# A minibinder against a Fulvivirgaceae sigma-70 factor

A tryptophan near the C-terminus, flanked by leucines and a phenylalanine, marks this largely hydrophobic site on an RNA polymerase sigma-70 factor from Fulvivirgaceae. The binder is a three-helix protein of 65 residues. All structures and binding effects here come from computation, not measurement.

Target sequence: MIENRLIDNGRSMLMGEESPVDEVARIVDEEVLIRKTFEHDPQEGCELLFRKYYTILCSHAVRFVYSHDVAEDLVSEIFCKFWNDQIYASITTSYRAYLFKAVRYSAYNYVKWELSRRNKTVSPEEHLFDISSLKPEQALLYDELAHEINQIIDNLPNQCKRVFLLSRFENKKYKEIADELGISVKAVEAHISKALDILRRNLKSEDLLVWLILFGSMQ

Starting binder: DEWKEKYKELKDLLLNPNSSDEDEIWEAFKELFEAYKKYLKEKFGPGSLPPGNPGFYILYILFYR

Folding the sequences together gives this model.
């Protein structure tokens, strides 16, 4: 959710949150500006797109790859390919939609590669159960479990979700989160605890068993 | 190899639940997370989480403070 805060907190309820109609209009206006920039100078178009979306795309990628360094590498490669292969010339609808789809695709491929690599390094004696024949299904199991967890996260109360996402997907320390949101570190801790309680209550024993099997096979 | 012991304890709880004691299961998960985190610090050094580990990521999501 993008907050549009052009005025102090005394007016934020009137000016701080966009309506769905206003958000759509802003996105359309930004897409038009980006397209015109590409038509004039593709390098400026790519620079504008990078400045606008790089950080947001990295935050999105972390939800899937669990590493800020990997997320930065994936997003950087997406922009490099976008420029080198002149992908901008083939975008007929939305640059934003293309970039988010590219991140999801690249993150999925990275996760598949990582699961395959870690299974090669696990010795038979360190395998906690004999499930080496489950490798073709590991990506499916991971996708199902990740979907369940992401659904629960998306349904967290607003402030809890915001604090949780900053902590887990933007790699911010509790003090940084407290400073950014204007709340105490103790309040940040309380929001994290509440988010974790909600996650724990909504995960089923079957999901935990699937996770156990997946975790053991990756060691 | 403390995490391997905690893994076996959790496995036994999940495969043979004698009751609906969710607190015992989640304590076992917490113990596994702490033991595995310690193992990773020894393996990769202090200061950062390992890159791209989907299994650990789920533990991190559930237990990191």
């Amino acid at each position: 959710m993008i907050e549009n805060r052009l005025i102090d907190n005394g007016r934020s309820m009137l000016m701080g949150e966009e309506s769905p109609v206003d958000e759509v209009a802003r996105i359309v206006d930004e897409e038009v500006l980006i397209r015109k920039t590409f038509e004039h100078d593709p390098q400026e178009g790519c620079e504008l797109l990078f400045r606008k979306y790089y950080t947001i795309l990295c935050s999105h990628a972390v939800r899937f790859v669990y590493s800020h360094d990997v997320a930065e590498d994936l997003v950087s490669e997406i922009f490099c390919k976008f420029w080198n292969d002149q992908i901008y010339a083939s975008i007929t609808t939305s640059y934003r939609a293309y970039l988010f789809k590219a991140v999801r695709y690249s993150a999925y491929n990275y996760v598949k590669w990582e699961l395959s690599r870690r299974n090669k390094t696990v010795s038979p004696e360190e395998h906690l159960f004999d499930i080496s024949s489950l490798k073709p299904e590991q990506a499916l199991l991971y996708d199902e479990l990740a979907h369940e967890i992401n659904q629960i996260i998306d349904n967290l109360p607003n402030q809890c979700k915001r604090v949780f996402l900053l902590s887990r997907f933007e790699n911010k320390k509790y003090k940084e989160i407290a400073d950014e949101l204007g709340i105490s570190v103790k309040a940040v801790e309380a929001h994290i605890s509440k988010a974790l309680d909600i996650l724990r209550r909504n995960l089923k024993s079957e999901d935990l068993l699937v996770w156990l099997i997946l975790f053991g096979s990756m060691q | 190899d403390e995490w391997k012991e905690k893994y076996k304890e959790l496995k036994d709880l999940l495969l043979n639940p004698n009751s609906s004691d969710e607190d015992e299961i989640w304590e076992a998960f917490k113990e596994l997370f702490e033991a595995y985190k310690k193992y990773l610090k020894e393996k990769f050094g202090p200061g950062s989480l390992p890159p791209g580990n989907p299994g650990f990521y789920i533990l991190y999501i559930l237990f990191y403070r």

Initially, binder helices 1 and 2 lie against the target helix bearing Leu208, Trp211, Leu212 and Phe215. Helix 3 reaches from Trp211 toward target Ile149, Arg168 and Phe169. Each variant is compared with the parent sequence, the best design up to that point.

## 1. L59R

With L59R, predicted binding is much weaker. Leu59, in binder helix 3, rests against target Trp211 and Phe215, whereas the arginine variant has no reliable pose. Burying a charge in this hydrophobic patch is probably too costly. The parent sequence keeps leucine.

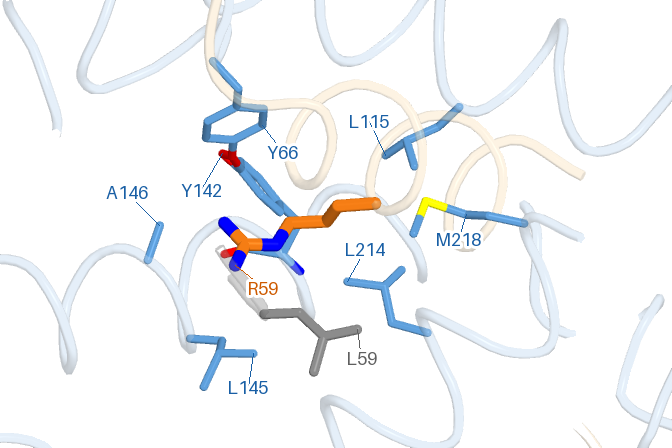
L59R overlaid on the parent pose, with the old side chain gray, the new one orange, and target residues including Tyr142, Leu145 and Leu214 blue. The close-ups each come from a single predicted structure, whose polar contacts are dashed; the discussion ignores those that don't recur across predictions.

## 2. K4Q/F29L

K4Q/F29L ranks about level with the parent sequence and is not adopted. In binder helix 1, Gln4 gives up the lysine's contact with target Leu128, and Tyr7 loses target Phe129. In helix 2, Leu29 keeps target Trp211 but, unlike phenylalanine, misses Leu208. The lost contacts appear dispensable in this combination.

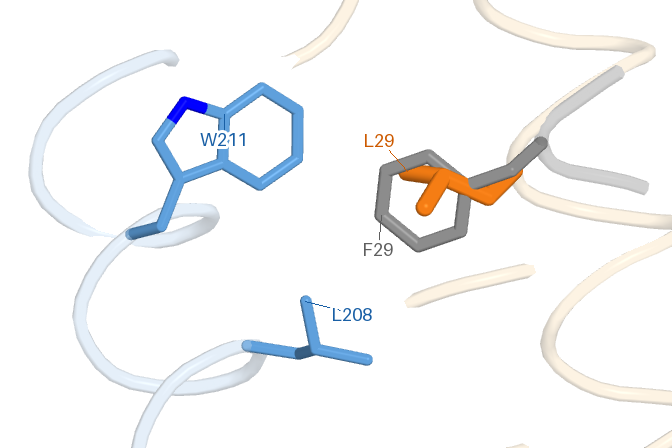
F29L beside target Leu208 and Trp211.

## 3. Y36R

Y36R comes out behind in the prediction and is dropped. Tyr36, in binder helix 2, lies against target Phe215 and Gln219 and hydrogen-bonds to the latter. The variant cannot be placed confidently, but arginine plausibly covers Phe215 less well than an aromatic ring does.

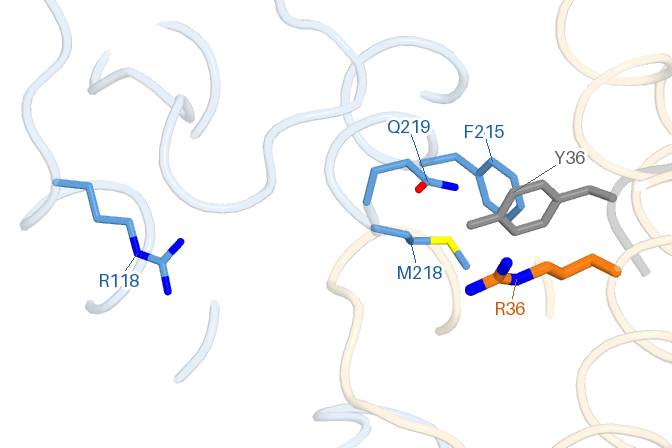
Y36R with target Arg118, Phe215, Met218 and Gln219.

## 4. I58V/L62S

The modelled interface deteriorates sharply with I58V/L62S, so neither mutation is kept. In the parent's helix 3, Ile58 meets target Leu145, Ile149 and Trp211, while Leu62 meets Leu199 and Leu203. No dependable pose emerges for the variant. Both mutations remove hydrophobic surface, a likely cause, though their effects cannot be separated.

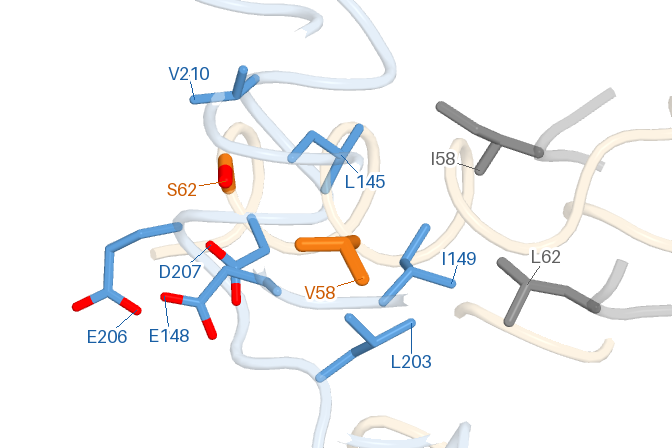
I58V/L62S overlaid on the parent pose, near target Leu145, Ile149 and Leu203.

## 5. I58F

I58F leaves predicted binding essentially unchanged. The phenylalanine touches target Leu145, Ile149 and Trp211, just as isoleucine does. This patch seems to accept a larger hydrophobic side chain without rewarding it, and the binder retains Ile58.

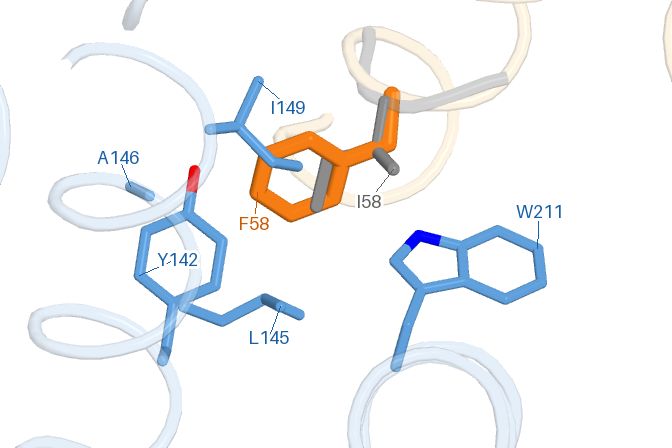
I58F among target Tyr142, Leu145, Ile149 and Trp211.

## 6. F29Y

F29Y is inferior by the score and is set aside. Binder Phe29 sits against target Leu208 and Trp211, while the tyrosine variant's placement is uncertain. Since leucine is tolerated here alongside K4Q, the difficulty may be the polar hydroxyl entering a nonpolar space.

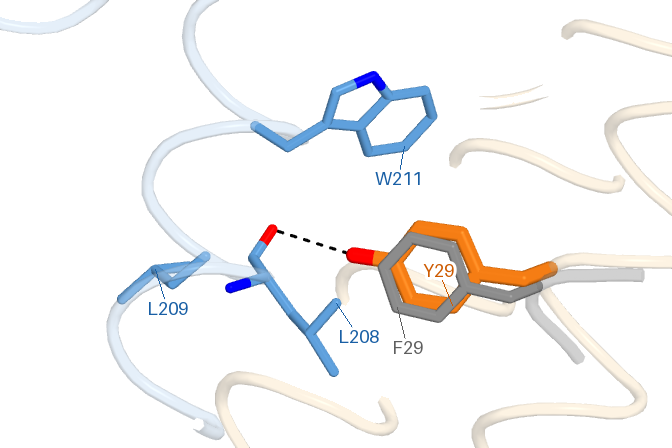
F29Y next to target Leu208, Leu209 and Trp211.

## 7. L14I/P17A

L14I/P17A comes out ahead in the prediction and becomes the parent sequence. In binder helix 1, Ile14 preserves the leucine's contacts with target Leu208, Leu209 and Leu212, while neighbouring Leu15 loses Leu209. Loop position 17 makes no lasting target contact as proline or alanine. The contacts do not explain the gain, and neither mutation can be credited alone.

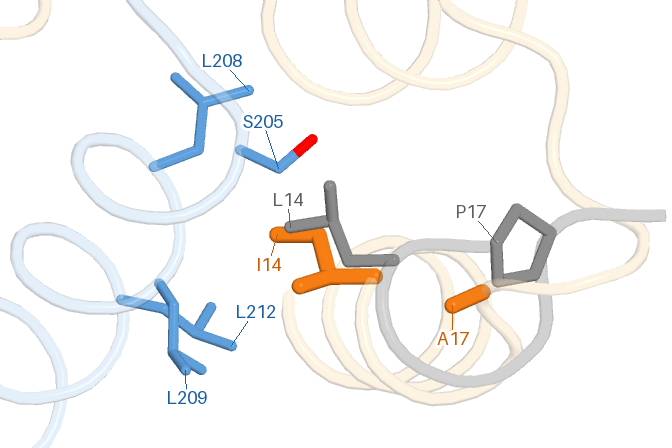
L14I/P17A with target Ser205, Leu208, Leu209 and Leu212.

## 8. D12K

D12K makes no appreciable difference to the ranking, and Asp12 stays. Neither side chain at this position in binder helix 1 engages the target consistently, which probably explains why reversing the charge matters so little.

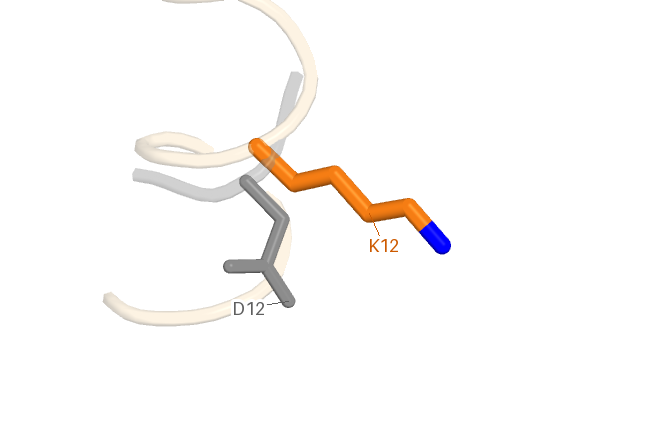
D12K, with no target residue near enough to be drawn.

## 9. Y57F/L59Q

Y57F/L59Q ranks far worse and is discarded. In the parent's helix 3, Tyr57 contacts target Tyr66 and Leu59 contacts Trp211; the variant lacks a trustworthy pose. As with L59R, a polar side chain against the tryptophan is a reasonable suspect, but losing the Tyr57 hydroxyl may also contribute.

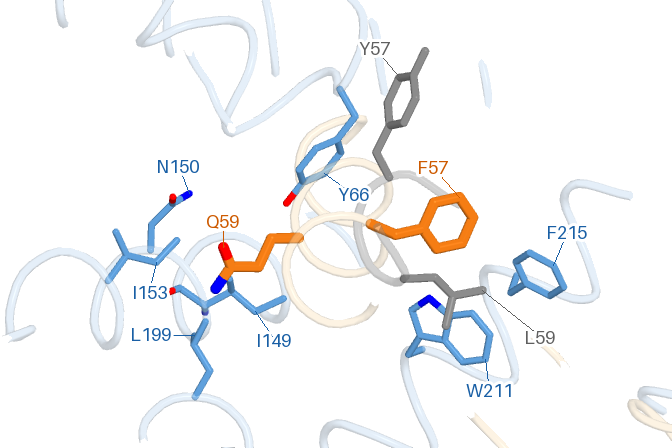
Y57F/L59Q overlaid on the parent pose, with target residues including Tyr66, Trp211 and Phe215.

## 10. L62W

Predicted binding is far weaker with L62W, so leucine remains. Binder Leu62 touches target Leu203 and hydrogen-bonds through its backbone to Arg200. The tryptophan variant has no well-defined placement. Its rigid double ring may be too bulky, suggesting that hydrophobicity alone is insufficient here.

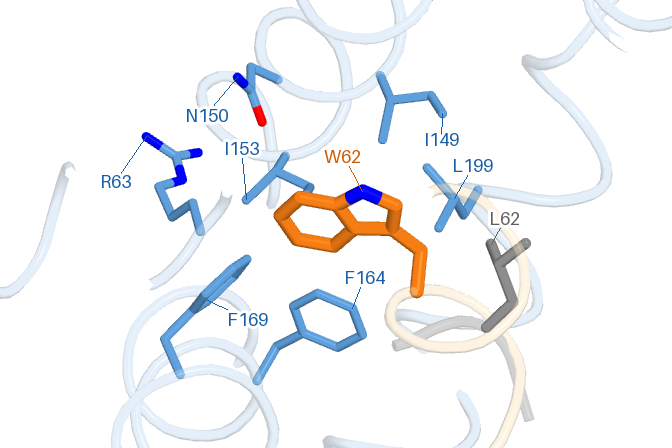
L62W amid target residues including Ile149, Ile153, Phe169 and Leu199.

## 11. E22R

The modelled interface improves with E22R, which is carried forward. Glu22, in binder helix 2, only grazes target Arg200, whereas Arg22 hydrogen-bonds to the backbone of Arg200 and Leu203. Arginine can donate hydrogen bonds to backbone carbonyls, as glutamate cannot, and this may outweigh having another positive charge nearby. The pose also shifts: binder Ile58 gains target Tyr142, and binder Tyr60 loses target Arg168.

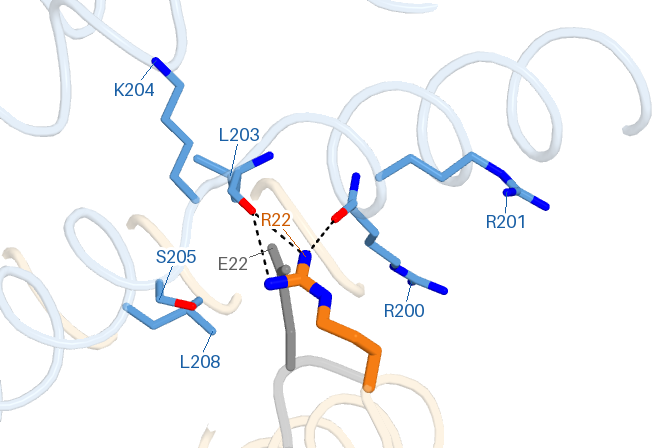
E22R beside target Arg200, Leu203 and their neighbours.

## 12. L62Y

L62Y is superior by the score and joins the parent sequence. Binder Leu62 contacts target Leu199 and Leu203, with a backbone hydrogen bond to Arg200. In a shifted pose, Tyr62 instead nestles against Ile149, Ile153 and Phe169, hydrogen-bonds to Asn150, and bonds through its backbone to Arg168. A single ring with a polar tip may fit where tryptophan does not, although L62W was tested without E22R.

The rearrangement may contribute too. Binder Phe63 takes over target Leu199 and Leu203, and binder Phe56 reaches Phe215. Meanwhile, binder Ile58 loses Ile149, and target Arg168 loses its packing with Ile61 and its hydrogen bond to the Tyr64 backbone.

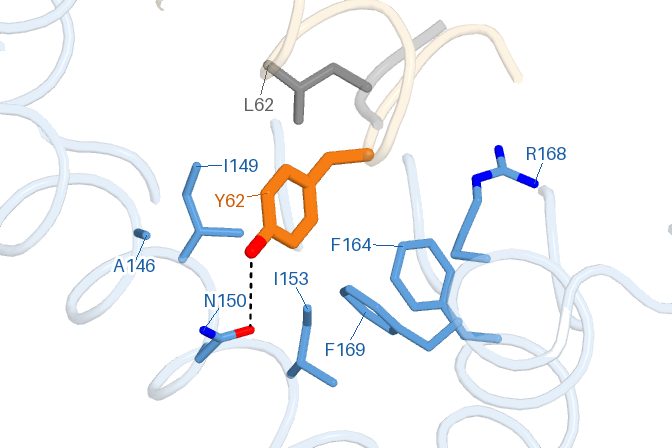
L62Y with target Ile149, Asn150, Ile153, Arg168 and Phe169.

## 13. G55A/Y62L

G55A/Y62L falls far behind in the prediction and is not retained. In binder helix 3, Ala55 keeps glycine's backbone hydrogen bond to target Trp211 and adds packing against Trp211, Leu214 and Phe215. Leu62 trades the tyrosine's interactions for target Leu199.

As the pose moves, binder Pro54, Tyr57 and Phe63 lose target Leu214, Tyr142 and Leu199, respectively, while hydrogen bonds return between binder Tyr36 and Gln219 and between the Tyr64 backbone and Arg168. Undoing L62Y probably accounts for some of the decline; the effect of G55A alone is unknown.

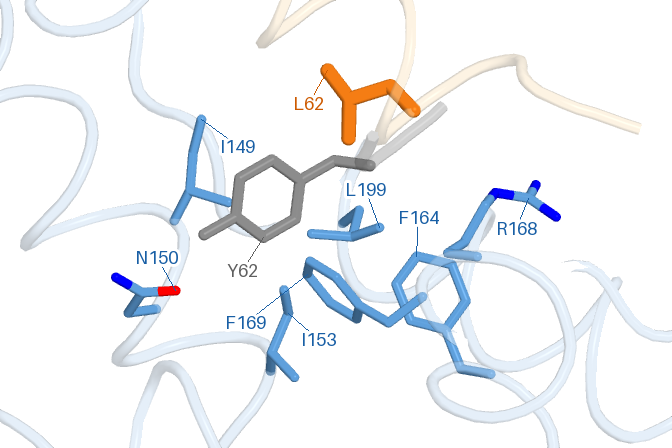
Y62L near target Ile149, Asn150, Phe169 and Leu199.

## 14. K11E

K11E roughly ties with the parent sequence in the prediction, and Lys11 stays. In binder helix 1, lysine leans on target Leu212. Glutamate preserves that contact, adds packing and a hydrogen bond with target Tyr108, and forms a salt bridge with Lys112. The cost of stripping water from these polar groups may cancel their benefit.

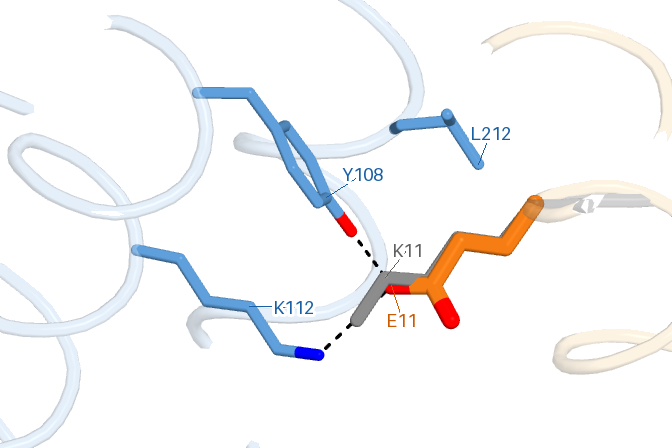
K11E with target Tyr108, Lys112 and Leu212, the parent binder overlaid on the new pose.

## 15. Y64A

Y64A makes predicted binding much weaker, so tyrosine is kept. At the end of binder helix 3, Tyr64 only brushes target Arg168 and Arg200, and alanine has no stable contact. That small difference hardly explains the result. However, binder Arg65 loses its hydrogen bond to the Arg168 backbone and now lies near that residue's positive charge, so Tyr64 may help orient the binder's tail.

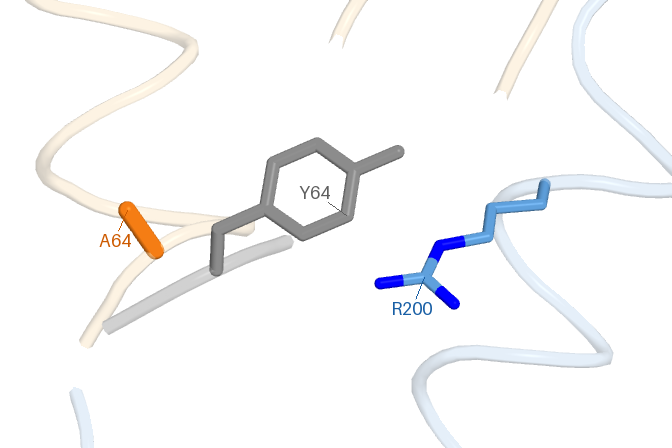
Y64A beside target Arg200.

## The final design

The best design overall comes from variant 12. It carries L14I/P17A/E22R/L62Y, ranks far better than the start and has a confidently predicted interface.

Final binder: DEWKEKYKELKDLILNANSSDRDEIWEAFKELFEAYKKYLKEKFGPGSLPPGNPGFYILYIYFYR

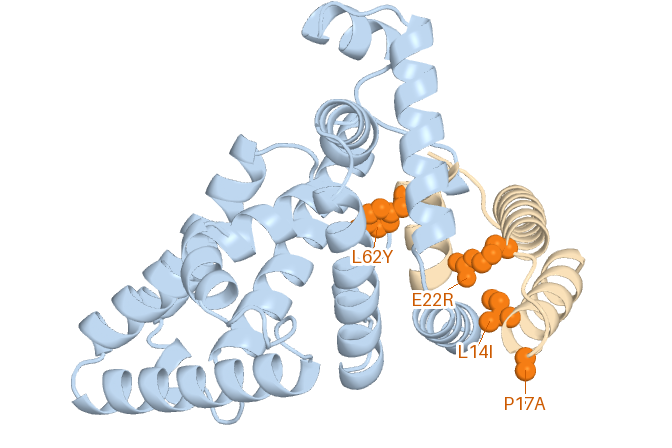
The final complex, with the target pale blue, the binder pale orange and side chains that differ from the start as orange spheres.

## What this target wants from a binder

The predictions favor a hydrophobic cover over target Trp211 and Phe215, supplied by binder residues including Phe29, Leu32, Tyr36, Ile58 and Leu59. Position 58 accepts isoleucine or phenylalanine, and position 29 appears to accept leucine. Binder Gly55 hydrogen-bonds to Trp211 through its backbone, while Tyr7 and Ile14 extend the cover to target Leu212.

Elsewhere, the models prefer tyrosine at binder position 62, with its ring against target Ile149, Ile153 and Phe169 and a hydrogen bond to Asn150. They also favor arginine at 22, reaching the target backbone, and keeping Tyr64 despite its sparse contacts.

Charge reversals at binder positions 11 and 12 bring no predicted gain. The changes to avoid, by these predictions, are arginine at 36 or 59, tyrosine at 29, tryptophan at 62, alanine at 64, and the helix 3 pairs I58V/L62S, Y57F/L59Q and G55A/Y62L.